Scientist: The binder covers a patch of helices, strands and loops on an adenylate/guanylate cyclase domain-containing protein from Treponema sp.

The target sequence is MPKEVSVELTEHPGKTIAQDFPNVTVLFTDIVGFTKISGYMTADEVVNMLNKMVSLFYERARREGIEKIKTIGDAYMAAAGLTKDYDNGGAVKMIDFARGLLDDINSFNKDSAVKIQIRLGINTGNLVAGVIGKTKFIYDIWGDTVNVASRMESTGEPMKIHVSEETYEQTKEKFAYGNSIDIEVKGKGLMKTYFL

The starting minibinder is MTINEILKNAAKFIKENGLTAEEQYIVVVRTLDFQEYLGDPEGDLEVSVDGLKEFFELEASTEVEKKILKRFVEYLREVEQ

Computed backbone of the complex, before any changes:
Amino acid sequence: MPKEVSVELTEHPGKTIAQDFPNVTVLFTDIVGFTKISGYMTADEVVNMLNKMVSLFYERARREGIEKIKTIGDAYMAAAGLTKDYDNGGAVKMIDFARGLLDDINSFNKDSAVKIQIRLGINTGNLVAGVIGKTKFIYDIWGDTVNVASRMESTGEPMKIHVSEETYEQTKEKFAYGNSIDIEVKGKGLMKTYFL
Amino acid sequence: MTINEILKNAAKFIKENGLTAEEQYIVVVRTLDFQEYLGDPEGDLEVSVDGLKEFFELEASTEVEKKILKRFVEYLREVEQ
Repeated sequence: MPKEVSVELTEHPGKTIAQDFPNVTVLFTDIVGFTKISGYMTADEVVNMLNKMVSLFYERARREGIEKIKTIGDAYMAAAGLTKDYDNGGAVKMIDFARGLLDDINSFNKDSAVKIQIRLGINTGNLVAGVIGKTKFIYDIWGDTVNVASRMESTGEPMKIHVSEETYEQTKEKFAYGNSIDIEVKGKGLMKTYFL
Repeated sequence: MTINEILKNAAKFIKENGLTAEEQYIVVVRTLDFQEYLGDPEGDLEVSVDGLKEFFELEASTEVEKKILKRFVEYLREVEQ
């Protein structure tokens, strides 16, 4: 939760806070083939694997200033650039974070009998963020920008970073992408995307 | 009970109830989300099942999540008895 939002809630308990942000970058990531992998594991082994992996992701997010938003089903969702400034560097920061997550998975796999892979999807755009709850507060994000990021993850490839055109345009000077790939996105038609 | 004890009970809950892979992921990862929310990296803070329930209700997005997390909370209450 951003510090400014936390201060507002402390000073005004019970207030609902929702704000528009012009240029937020959203990441989704998911374990490739988790159903199959978990089928070869005991319950204790599943708990231990998820604990190790998720702890690495949380530690990296804290270190790199990435806001973990929530988990939806079996997908991890994070955001960068939750500021009113359009020019906030969130897209570059999120690509660096995504590359770091891949490094964490590769490191995990070296010491594990079970090898895991992740898909990562990233989109950038405007969205609404806000706080839900009264005694316990969570920070959440909503809008089409979030849905497109989820679609980038679901149409991605194992161990590759799949980005929308908007994320590509904001980061192409710093990272070497492959050739564009078109995907069909429900409600939006054909979209140009890129892999890193 | 502590987060570490809740995770041990998650393993028992998974085994005793034959949870699907999706349900297993939800139960474990939402507990870890709560651990992060609390700022409890060692998992040693005493937490209430009511506090966990409230967190789960705020975080759950899908009907599958709502159903399985409610069942897990009920399981934890029985364990506390």

How do they fit together?

Colleague: All structures and binding effects here are computed predictions rather than measurements. The binder's second helix lies along the target's nonpolar Phe34, Val47, Leu50 and Val54, while its third meets Lys136 and Ile138. Each mutant is compared with the parent, the best design so far.

Scientist: Tell me whether Ala21 to Glu with Gln24 to Ile leaves binding better or worse.

Colleague: Worse, by prediction. In helix 2, position 21 still rests against target Phe34 and Thr35, while position 24 only grazes the target. Placing a charge beside an aromatic ring may be costly, but either change could be responsible.

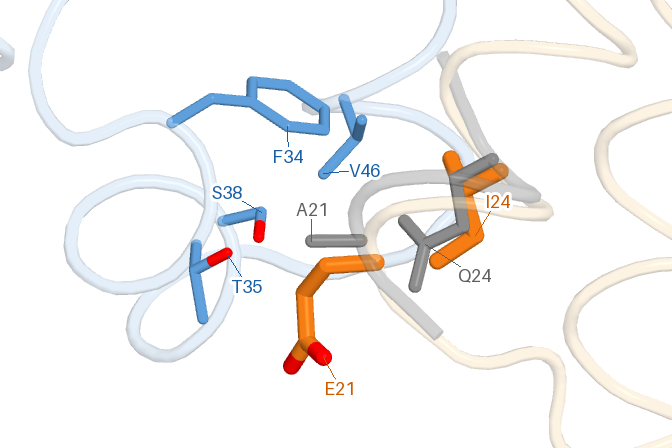
Ala21 to Glu and Gln24 to Ile, old side chains gray and new orange, with target Phe34, Thr35, Ser38 and Val46 in blue. Only one of the repeated predictions is pictured each time, with dashes for its possible hydrogen bonds; only those that persist from model to model count as bonds in the text.

Scientist: Is Asp33 to Val with Glu65 to Asn better, worse or the same?

Colleague: Predicted binding is worse. Asp33 in helix 2 hydrogen-bonds to target Tyr58 and Thr71 and forms a salt bridge with Lys68, none of which valine's side chain can do. In helix 4, Asn65 loses glutamate's bond to the target's Gly73 backbone. Both polar losses plausibly contribute.

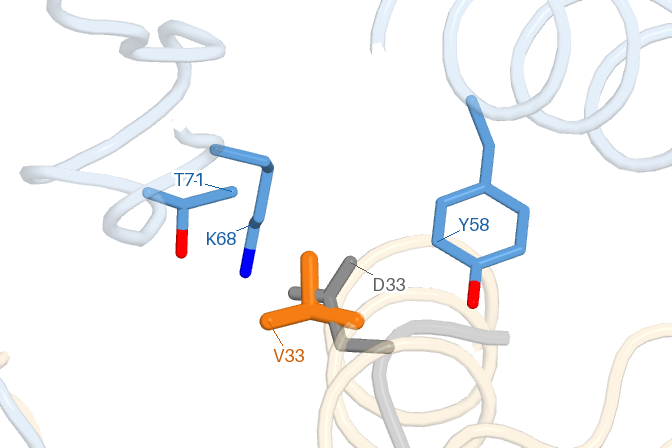
Asp33 to Val, with target Tyr58, Lys68 and Thr71.

Scientist: What happens to binding with Ile14 to Arg?

Colleague: It is predicted to decrease sharply. Ile14 in helix 1 sits against target Ala43, a nonpolar contact that probably suits a long, charged side chain poorly. The mutant cannot be placed reliably, so its contacts are unknown.

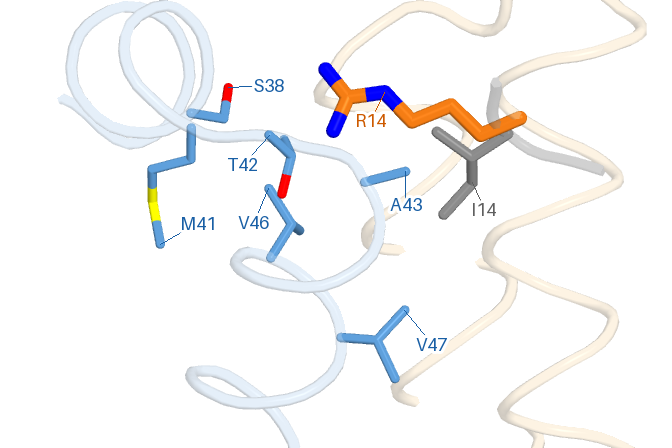
Ile14 to Arg, laid onto the parent's pose, near target Ala43, Val46 and Val47.

Scientist: Say what Glu36 to Gln with Glu59 to Met does to the interaction.

Colleague: It tightens the modelled interaction, and this mutant becomes the parent. Gln36 in helix 2 stays against target Tyr58 but gives up a salt bridge with Arg62. Met59 in helix 3 keeps contact with target Ile138 and adds Lys70. Extra packing or the removal of partly buried charge could explain the gain.

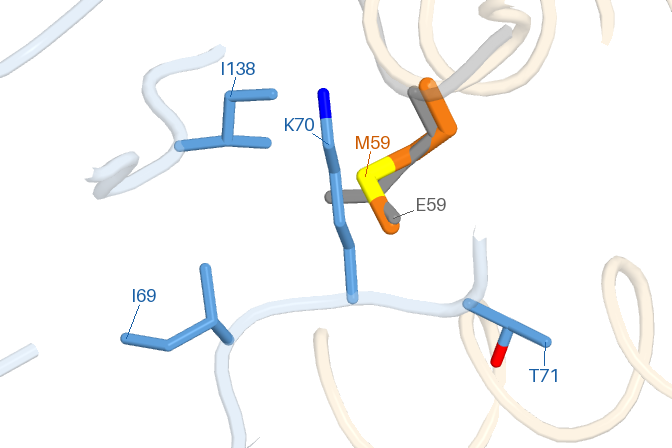
Glu59 to Met, with target Ile69, Lys70, Thr71 and Ile138.

Scientist: Does changing the binder's Phe34 to Tyr leave binding better or worse?

Colleague: Better, in the prediction, so Tyr34 is carried forward. This helix 2 ring already lies against target Lys136, and tyrosine keeps that contact while adding a hydrogen bond. Binder Glu54 also regains a bond to that lysine's backbone. The added hydroxyl probably helps secure this target loop.

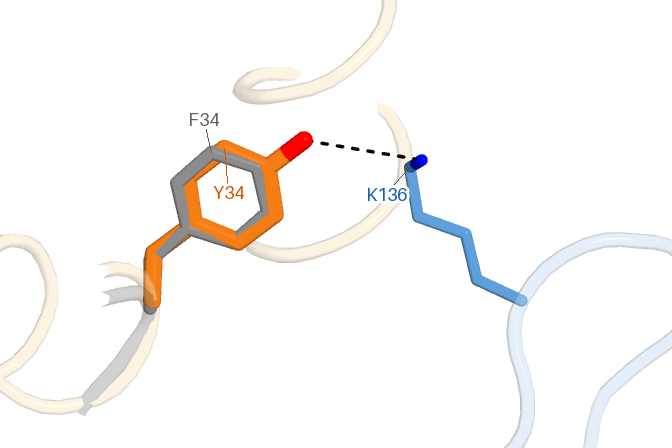
Binder Phe34 to Tyr, with target Lys136.

Scientist: Is Leu7 to Lys with Leu32 to Tyr better, worse or the same as that parent?

Colleague: Far worse, as computed. Leu7 in helix 1 rests on target Val47, which lysine only brushes. In helix 2, position 32 shifts from target Asn51 and Val54 to Val54, Ser55 and Tyr58, and binder Val29 loses contact with target Leu50 and Thr71. Added charge and bulk may both disturb the nonpolar fit.

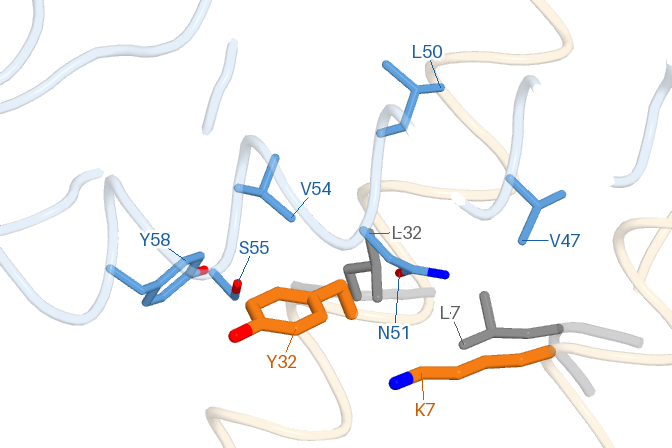
Leu32 to Tyr and Leu7 to Lys, with target Val47, Asn51, Val54 and Tyr58.

Scientist: Suppose Ala21 goes to Val and Tyr34 to Asp. What happens to binding?

Colleague: Predicted binding decreases greatly. Val21 adds target Ser38 to alanine's contacts, and Asp34 replaces tyrosine's packing and hydrogen bond at target Lys136 with a salt bridge. An exposed charge pair may be a poor substitute for the ring, or branched valine may crowd its site.

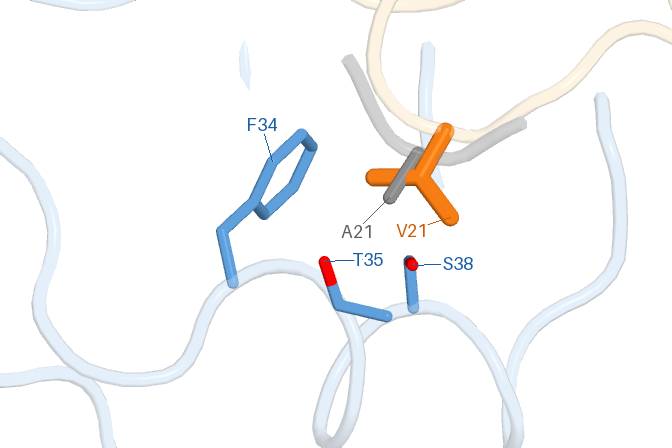
Ala21 to Val, with target Phe34, Thr35 and Ser38.

Scientist: Say what Ala21 to Phe with Glu54 to His does to the interaction.

Colleague: It loosens the predicted interaction considerably. Phe21 keeps target Thr35 but loses Phe34, suggesting the ring does not fit where alanine does. In helix 3, His54 still touches target Lys136 but lacks glutamate's hydrogen bonds to Thr135 and the Lys136 backbone. The two effects cannot be separated.

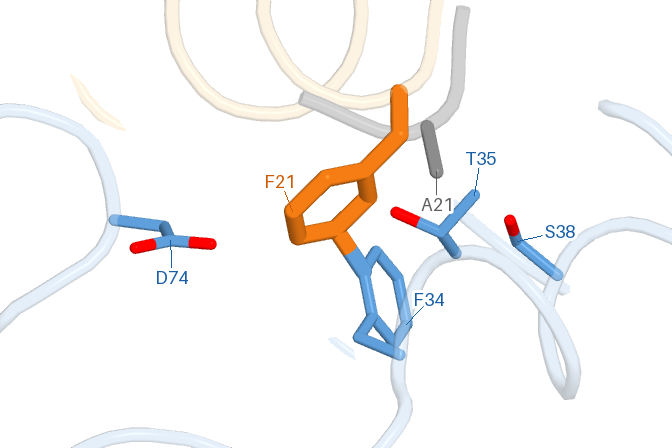
Ala21 to Phe, with target Phe34, Thr35, Ser38 and Asp74.

Scientist: Tell me whether Ile14 to Thr with Tyr25 to Ala leaves binding better or worse.

Colleague: Worse, as modelled. Tyr25 in helix 2 spans target Phe34, Leu50, Gly73 and Asp74 and hydrogen-bonds to the Asp74 backbone, whereas alanine reaches only Phe34. Thr14 retains the contact with target Ala43. The missing ring seems the likelier cause, though threonine's polarity may also matter.

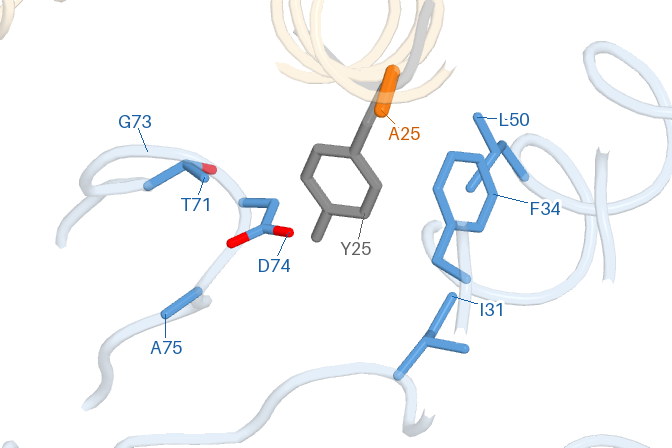
Tyr25 to Ala, with target Phe34, Leu50, Gly73 and Asp74.

Scientist: Is Leu7 to Phe with Leu58 to Ile better, worse or the same?

Colleague: The prediction is worse. Position 7 still meets target Val47, and position 58 in helix 3 still meets target Ile132, Gly133, Lys136 and Ile138, so these contacts do not explain it. Binder Val29 does lose target Leu50, perhaps reflecting a shifted fit.

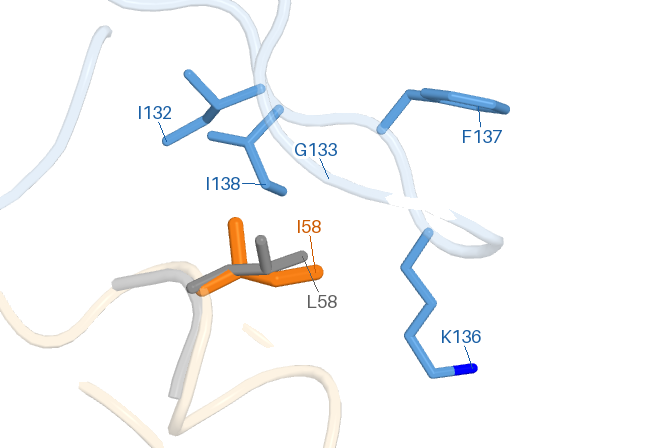
Leu58 to Ile, with target Ile132, Gly133, Lys136 and Ile138.

Scientist: What happens to binding with Arg30 to His and Phe55 to Tyr?

Colleague: Computed binding increases, and both changes enter the parent. His30 in helix 2 stays against target Thr71 but drops arginine's hydrogen bonds to Thr71 and Gly73. Position 55 in helix 3 only skims target Lys136 and Ile138 with either ring. Binder Ile26 takes over contact with target Gly73 from binder Tyr25, which also loses its bond to target Asp74. These contacts offer no clear reason for the gain.

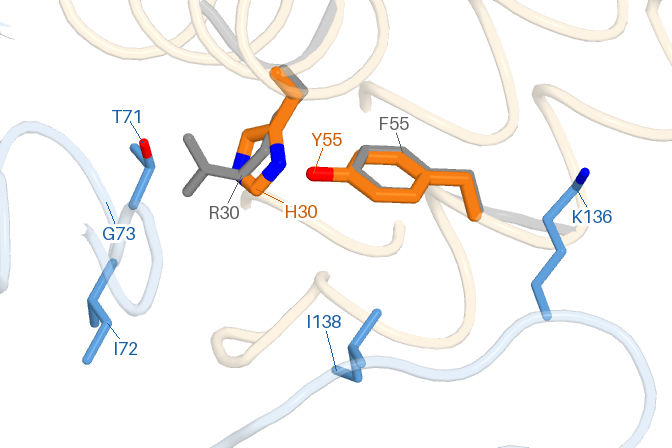
Arg30 to His and Phe55 to Tyr, with target Thr71, Gly73, Lys136 and Ile138.

Scientist: Say what Leu32 to Phe with Tyr55 to Leu does to the interaction.

Colleague: It greatly loosens the modelled interaction. Like tyrosine earlier, Phe32 leaves target Asn51 for Ser55 and Tyr58. Position 55 remains peripheral, but binder Tyr34 loses its hold on target Lys136. A ring may be too bulky at 32, or the ring at 55 may support neighboring binder residues.

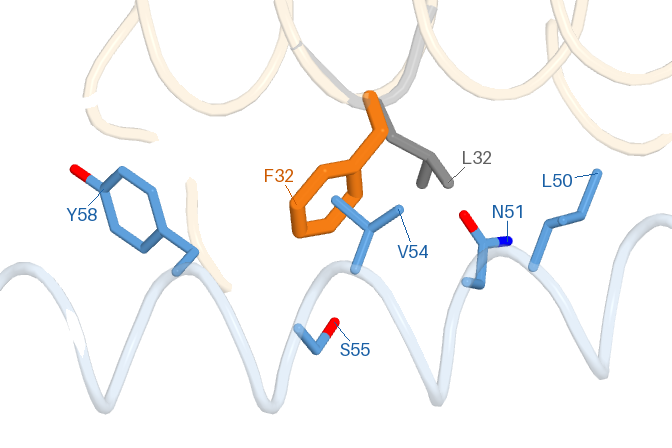
Leu32 to Phe, with target Asn51, Val54, Ser55 and Tyr58.

Scientist: Does Met59 to Ala leave binding better or worse?

Colleague: Neither; predicted binding looks about equal, and the parent keeps Met59. Alanine only grazes target Lys70 and Ile138, so methionine's packing there seems dispensable, although binder Tyr55 may compensate by settling against target Ile138. The earlier gain at 36 and 59 may therefore owe more to removing a glutamate.

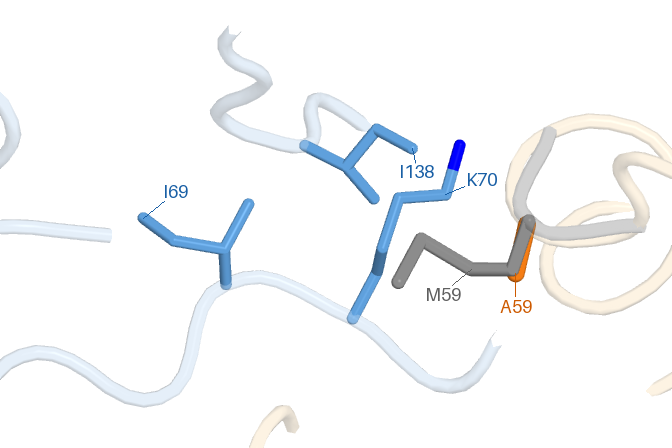
Met59 to Ala, with target Ile69, Lys70 and Ile138.

Scientist: Is Val28 to Met with Leu58 to Met better, worse or the same?

Colleague: Far worse, by prediction. Met28 in helix 2 keeps target Val47 and Leu50, but binder Leu7 and Val29 lose their respective contacts with them. Met58 trades target Ile132 for Phe137. The longer side chains may disrupt a close fit despite being nonpolar.

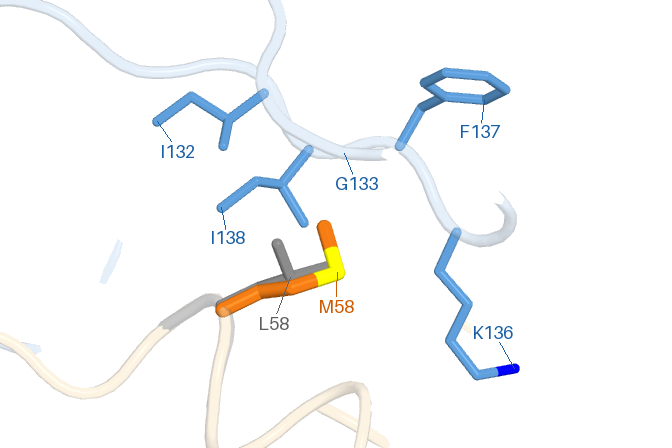
Leu58 to Met, with target Ile132, Lys136, Phe137 and Ile138.

Scientist: If Lys15 changes to Val, what happens to binding?

Colleague: It is expected to stay put, and the parent keeps Lys15. Either side chain at this helix 1 position scarcely reaches target Ala43, so there is probably little to gain or lose.

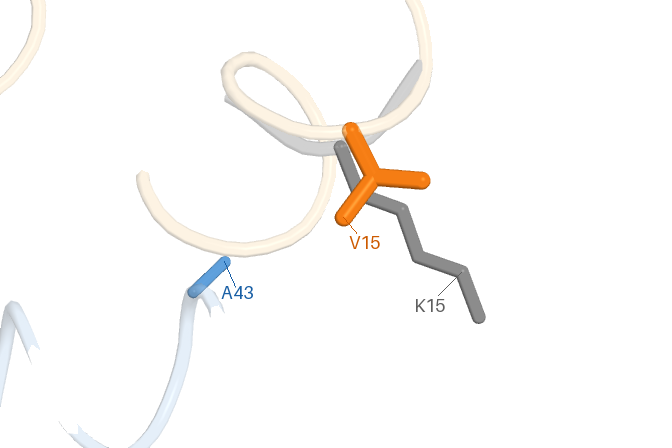
Lys15 to Val, with target Ala43.

Scientist: Which design comes out best overall?

Colleague: The one carrying Arg30 to His, Phe34 to Tyr, Glu36 to Gln, Phe55 to Tyr and Glu59 to Met. It is predicted to bind far better than the start, with a confidently modelled interface.

Its sequence is MTINEILKNAAKFIKENGLTAEEQYIVVVHTLDYQQYLGDPEGDLEVSVDGLKEYFELMASTEVEKKILKRFVEYLREVEQ

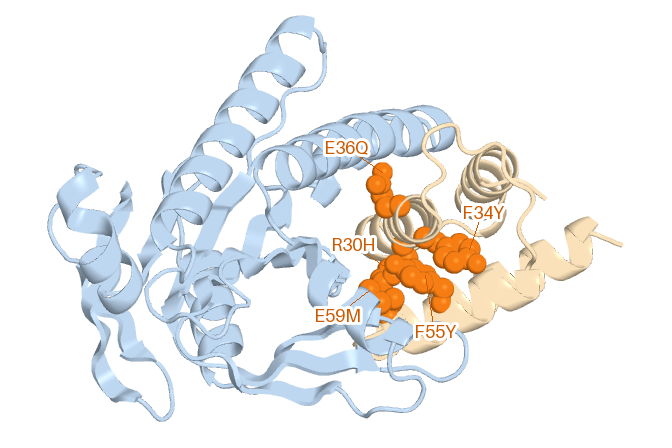
The final complex, target pale blue and binder pale orange, with side chains that differ from the start as orange spheres.

Scientist: What does this target want from a binder?

Colleague: The predictions favor closely fitting nonpolar side chains against its helices: binder Leu7, Ile14, a small Ala21, Val28, Val29 and Leu32, with Tyr25's ring reaching across to a target loop. They favor Asp33 for the target's polar cluster of Tyr58, Lys68 and Thr71, and Glu65 for its Gly73 backbone. Around target Lys136, they favor packing combined with hydrogen bonds from binder Tyr34, Tyr37 and Glu54, with nonpolar Leu58 alongside.

Only Tyr34's benefit is isolated. His30 with Tyr55, and Gln36 with Met59, are favored as pairs, while positions 15 and 59 each tolerate a smaller residue. Though mostly based on paired changes, the predictions argue against charge at binder positions 7, 14 and 21, extra bulk at 21, 28 and 32, reshaping Leu58, and stripping the polar contacts from Asp33 or Glu54.